# Variants of a minibinder against a UPF0033 protein

The target was a UPF0033 domain-containing protein from Pseudomonadota. Its binding site spanned a loop and two helical stretches, with nonpolar side chains lying among charged ones.

Target sequence: MSEQYLDARRLLCPMPVIRVQDAMAKLVAGDTLQVVCSDPGALHDVPAWCRVHGHRVLAAEQRGDEIHIHIEVVQEARV

Starting minibinder, 78 residues: SLDGLSFDQLINVVVRDFKRMNPDQHPSPSDARKFVHFIAQMSDKEVRDMIARNPPWGDSYIELLLVARERYIARLNQ

Predicted starting complex, target first:
């Protein structure tokens, strides 16, 4: 189990979601991804992406001008 | 017009607009397809809320995304 970091600040939608997609594709079940964004929409858009793909959002919050999202990779059912 | 484009051609226009919004990025047709897939899984209300959160999107970009979403959904129903 590893923890990875993604800096998606200074990116506008859709790029934060695209960057999360790219980073998550390199991870395996049980890994976590810490994402920092500056686009306020990411507070809703990144968790929505996680829901669509069955990944778990451990935390999603605004810290000043930054959006911080902590994601756990969940392996989808093989069948 | 958008009506005359194939889905692949439409996706290439989406890529162009992704790059315009983030000039230092290099989005691919695959990135655009994945994003269209993502918004196709959202409800109509969720998509409208996403649009409302993104005022820098212009009307032509919004129309392009919605047309791409509709065509993606139509293909799923075949």
């Amino acid at each position: 189990m590893s923890e990875q970091y993604l800096d998606a600040r200074r990116l506008l939608c859709p790029m934060p979601v695209i960057r999360v997609q790219d980073a998550m594709a390199k991870l395996v079940a049980g890994d976590t991804l810490q994402v920092v964004c500056s686009d306020p929409g990411a507070l809703h858009d990144v968790p929505a992406w996680c829901r669509v793909h069955g990944h778990r959002v451990l935390a999603a919050e605004q810290r000043g001008d930054e959006i911080h999202i902590h994601i756990e990779v969940v392996q989808e059912a093989r069948v | 017009s958008l009506d005359g484009l194939s889905f692949d051609q439409l996706i290439n226009v989406v890529v162009r607009d992704f790059k315009r919004m983030n000039p230092d990025q290099h989005p691919s047709p695959s990135d655009a397809r994945k994003f269209v897939h993502f918004i196709a899984q959202m409800s109509d209300k969720e998509v409208r809320d996403m649009i409302a959160r993104n005022p820098p999107w212009g009307d032509s970009y919004i129309e392009l995304l919605l047309v791409a979403r509709e065509r993606y959904i139509a293909r799923l129903n075949q």

All structures and binding effects described here were computed, not measured. Each variant was made from the working design, the best one so far, and compared with it.

## 1. E46N

The bottom line on E46N was that predicted binding hardly changed. In the binder's third helix, E46 had formed a salt bridge with target R51, whereas neutral asparagine found no stable partner. The bridge appeared dispensable in this design, but with nothing gained, E46 stayed.

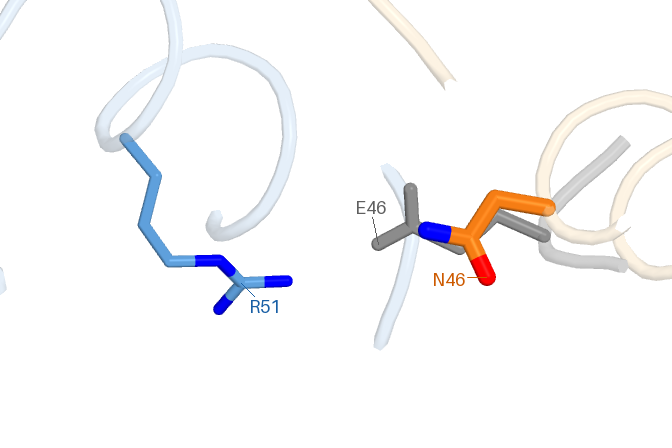
E46N beside target R51, with the old side chain in gray, the new one in orange and the target residue in blue. Each close-up shows one of several predicted models, with close polar atoms joined by dashes; the text counts only contacts that most of the models share.

## 2. Q25N

Bearing Q25N, the binder was predicted to bind less strongly. Its loop residue Q25 had rested against target L11 and M15 and hydrogen-bonded to target R19. Asparagine, one methylene shorter, retained only the L11 contact. Binder N22 also lost its hold on target L12, as did binder F18 on target I18. Glutamine's reach probably mattered, and it was kept.

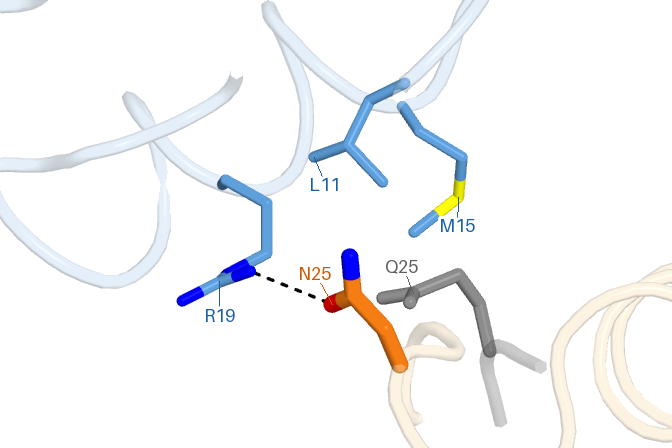
Q25N with target L11, M15 and R19.

## 3. E46D

Variant E46D was modelled as roughly on par with the working design. Aspartate preserved the negative charge but not the salt bridge to target R51, presumably because it was too short. As with asparagine, the loss had no evident cost, and the working design stood.

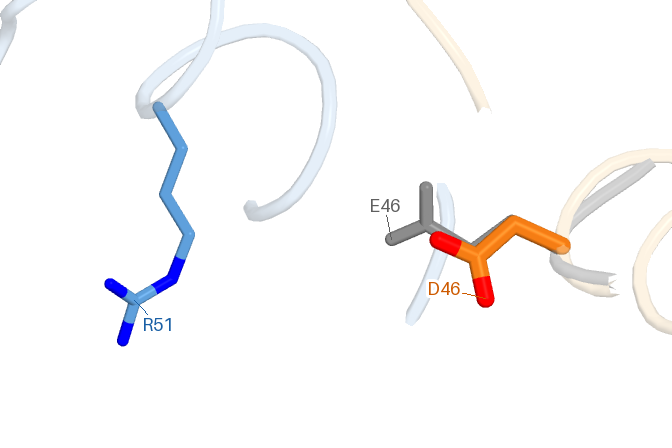
E46D with target R51.

## 4. K34L

With K34L, the binder's computed hold on the target was essentially unchanged. Lysine and leucine both lay against target Q21 from the binder's second helix, suggesting that a hydrocarbon segment sufficed for this contact. K34 was retained.

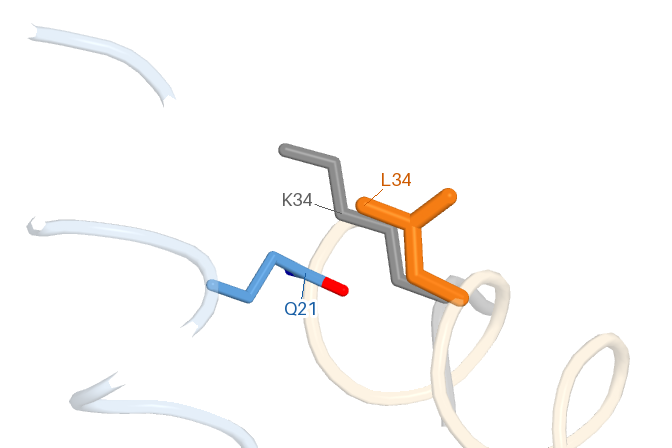
K34L with target Q21.

## 5. A68L

The A68L variant was expected to keep about the same affinity. This position in the binder's fourth helix made no lasting contact with the target as alanine or leucine, so the added bulk apparently had nothing to engage. The edit was set aside.

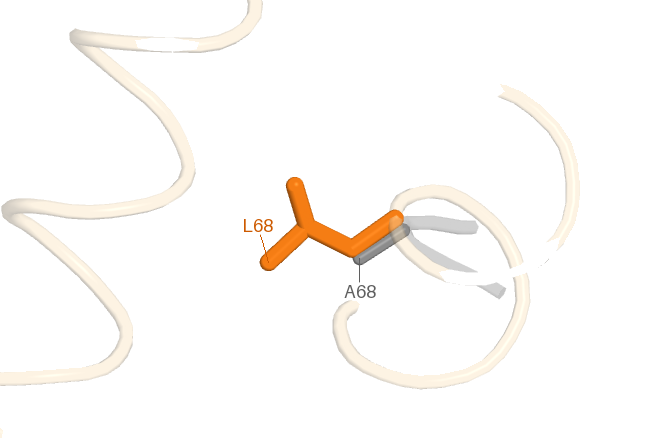
A68L, with no target residue close enough to draw.

## 6. F38Y

For F38Y, the verdict was poorer predicted binding. In the binder's second helix, F38 had nestled among target V17, A48, W49 and V52. Tyrosine hydrogen-bonded to the backbone of W49 but lost contact with A48. Elsewhere, binder N54 gained a hydrogen bond to target D45, while binder E46 lost its salt bridge. The new bonds may not have repaid the cost of placing a hydroxyl in a nonpolar patch. F38 stayed.

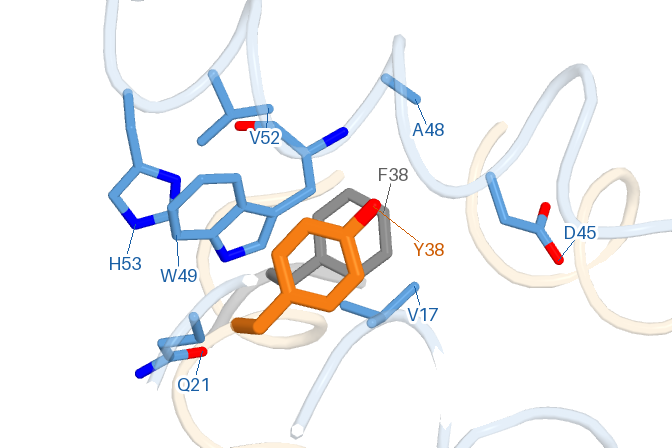
F38Y among target residues including V17, A48, W49 and V52.

## 7. R20E

Carrying R20E, the binder had much the same modelled binding strength. The edit reversed a charge in its first helix, but neither side chain consistently met the target, which probably explained the indifference. It was not adopted.

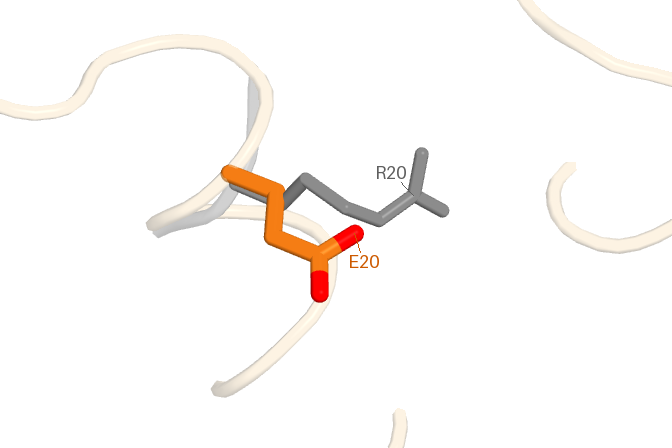
R20E, with no target residue near enough to show.

## 8. Q25W

Variant Q25W was predicted to bind more loosely than the working design. Glutamine had touched target L11 and M15 and hydrogen-bonded to target R19, but the tryptophan could not be placed reliably, so its contacts offered no explanation. Q25 remained.

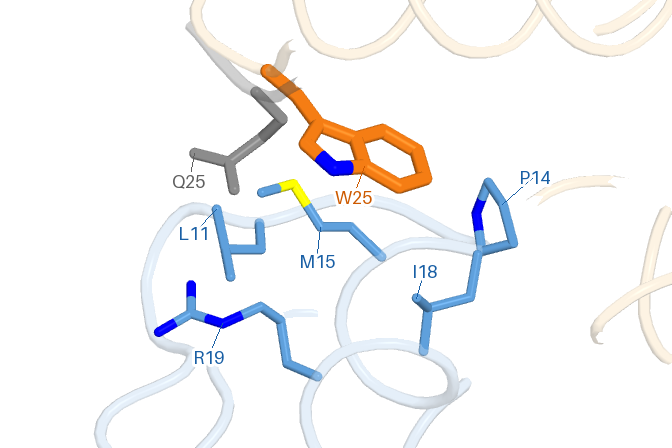
Q25W with target L11, P14, M15, I18 and R19.

## 9. R53Y

With R53Y, the predicted grip on the target stayed about level. In the binder's third helix, tyrosine preserved arginine's contact with target H44 but gave up the salt bridge to target D45. Binder N54 gained a hydrogen bond to that aspartate, perhaps compensating. R53 was kept.

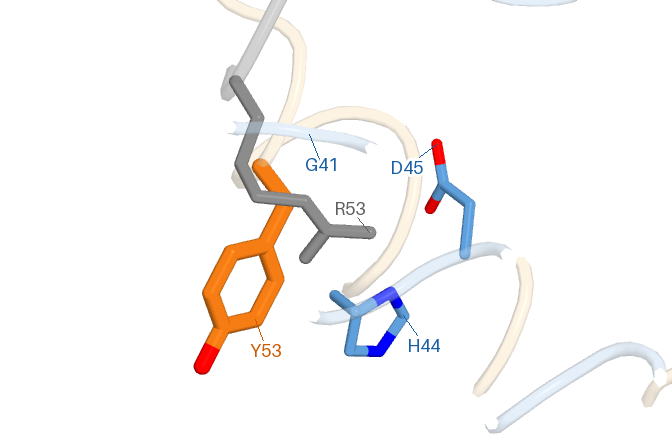
R53Y with target G41, H44 and D45.

## 10. N22V

The N22V variant was expected roughly to match the working design in affinity. Binder loop residue N22 had touched target L12 and M15 and hydrogen-bonded to the L12 backbone. Valine, with no polar side-chain group, kept only M15. Target I18 exchanged binder F18 for binder F35, and binder F38 lost target V52. These shifts did not clearly explain the tie, and N22 stayed.

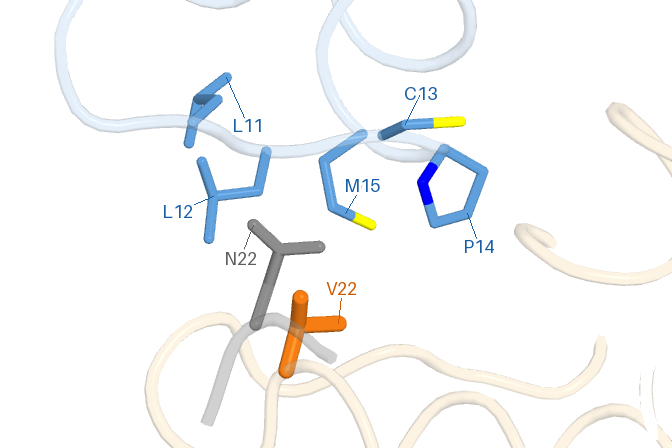
N22V with target L11, L12, C13, P14 and M15.

## 11. Q41L

The upshot of Q41L was a large improvement in predicted binding. In the binder's second helix, glutamine and leucine both leaned on target V52, so the partner was the same but the chemistry differed. Leucine probably suited valine better because it could bury nonpolar surface without stripping water from an amide. This variant became the working design.

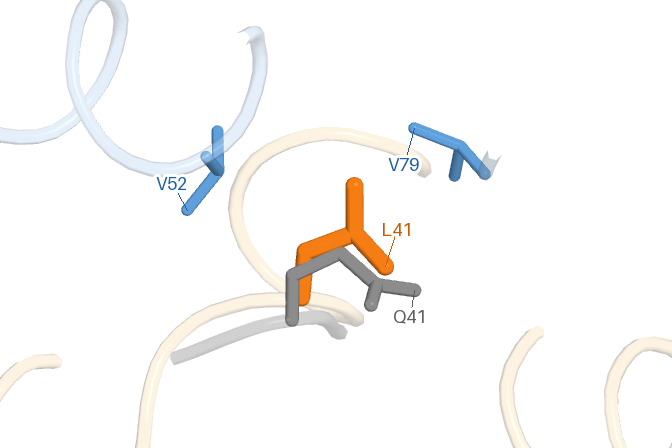
Q41L with target V52 and V79.

## 12. P27M

Bearing P27M, the binder was predicted to bind far more strongly. Its loop proline had only grazed target M15, whereas the long, flexible methionine settled against both P14 and M15 of the target.

The binding pose also shifted. Binder F18 moved from target I18 to M15, and binder Q25 gained hydrogen bonds to the target backbone at R10 and L12, while binder N22 released L12. Better nonpolar coverage and the rearranged bonds may both have contributed. P27M joined Q41L in the working design.

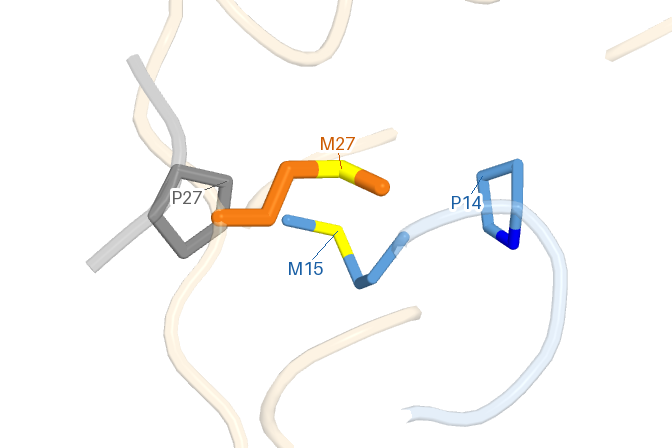
P27M with target P14 and M15.

## 13. E46W

Variant E46W was modelled as a looser binder than the working design. Tryptophan lay against target D45 and A48 but forfeited the salt bridge to target R51. Binder K34, F38 and M50 also lost contact with target I18, V52 and C13, respectively. The ring's new contacts apparently could not offset these losses, and E46 was retained.

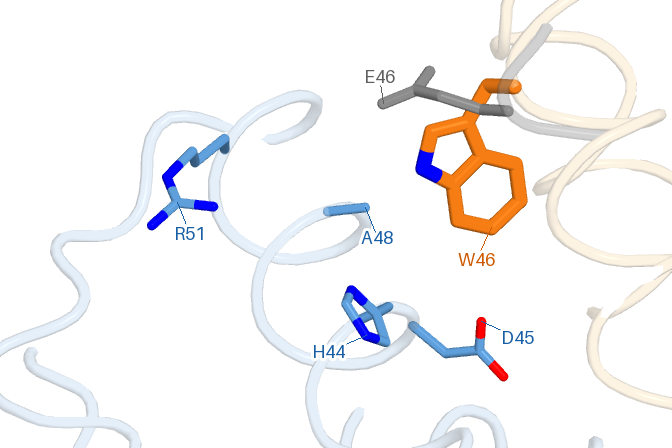
E46W with target H44, D45, A48 and R51.

## 14. E46A

With E46A, the computed hold on the target loosened greatly. Alanine offered nothing in place of the bridge to target R51, and binder K34 and M50 again lost target I18 and C13. The missing bridge alone was an incomplete explanation, since E46N and E46D had shed it harmlessly. Those edits preceded Q41L and P27M, however, so the newer pose may have relied more on glutamate, or the position may have preferred a polar side chain. E46 stayed.

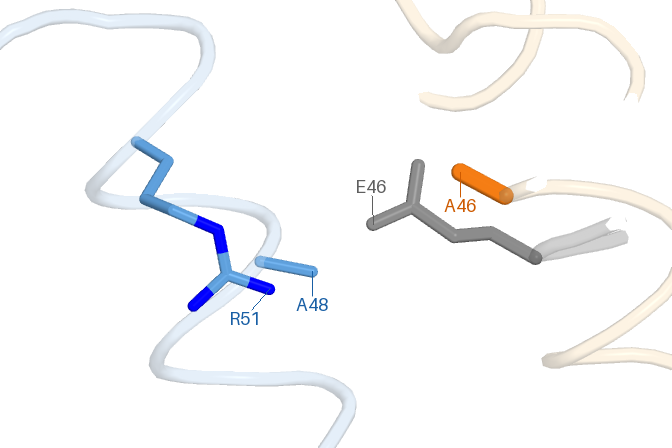
E46A with target A48 and R51.

## 15. F18L

The F18L variant was expected to lose affinity. In the binder's first helix, F18 had covered target P14 and M15, but leucine reached only P14. Binder Q25 picked up contact with M15 while losing its hydrogen bond to target R10, and binder D31 lost a salt bridge to target R19. The larger aromatic ring probably helped seat this region, and it was kept.

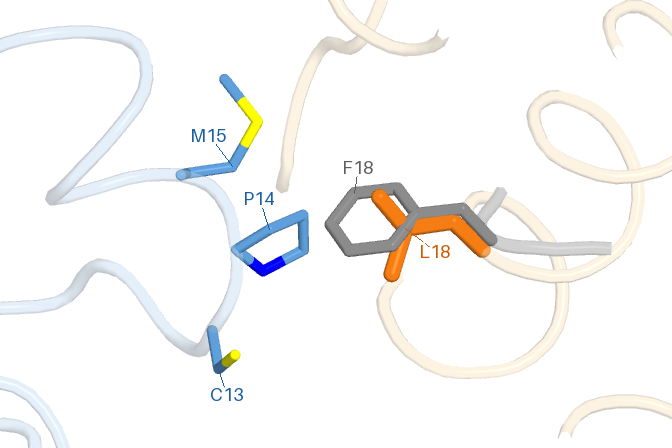
F18L with target C13, P14 and M15.

## 16. M27V

The bottom line on M27V was much poorer predicted binding. Valine touched target M15 but not P14. Binder F18 returned from target M15 to I18, and binder Q25 lost its bonds to the target backbone, although binder N22 and Q25 gained contact with M15. Like proline, valine seemed too short to support the arrangement seen with methionine. M27 remained.

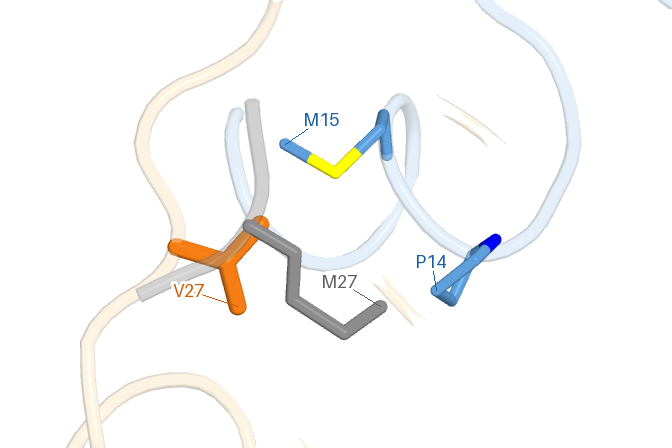
M27V with target P14 and M15.

## What the target wants from a binder

The best design carried Q41L and P27M. It was predicted to bind far better than the start, and its interface was modelled with confidence.

Final sequence: SLDGLSFDQLINVVVRDFKRMNPDQHMSPSDARKFVHFIALMSDKEVRDMIARNPPWGDSYIELLLVARERYIARLNQ

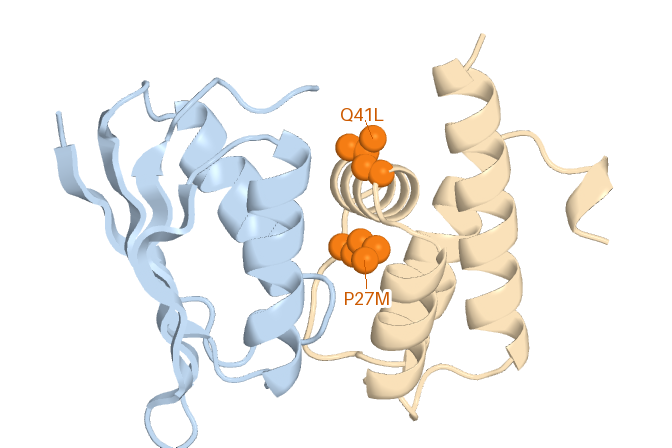
The final complex, with the target in pale blue, the binder in pale orange and the edited side chains M27 and L41 as orange spheres.

The predictions favored nonpolar coverage of two target patches. At target P14 and M15, they preferred a long methionine at binder position 27 and an aromatic ring at 18. At target V17, A48, W49 and V52, they preferred phenylalanine at binder position 38, with leucine at 41 alongside V52.

Around these patches, they favored glutamine at binder position 25, which reached the backbone of the target's loop in the final design, and glutamate at 46, facing target R51. Binder positions 22, 34 and 53 tolerated the edits tried in the starting design, as did 20 and 68 outside the interface.

The choices to avoid, by these predictions, were shorter side chains at binder positions 18, 25 and 27, tryptophan at 25, a hydroxyl on the ring at 38, a polar amide at 41, and alanine or tryptophan at 46.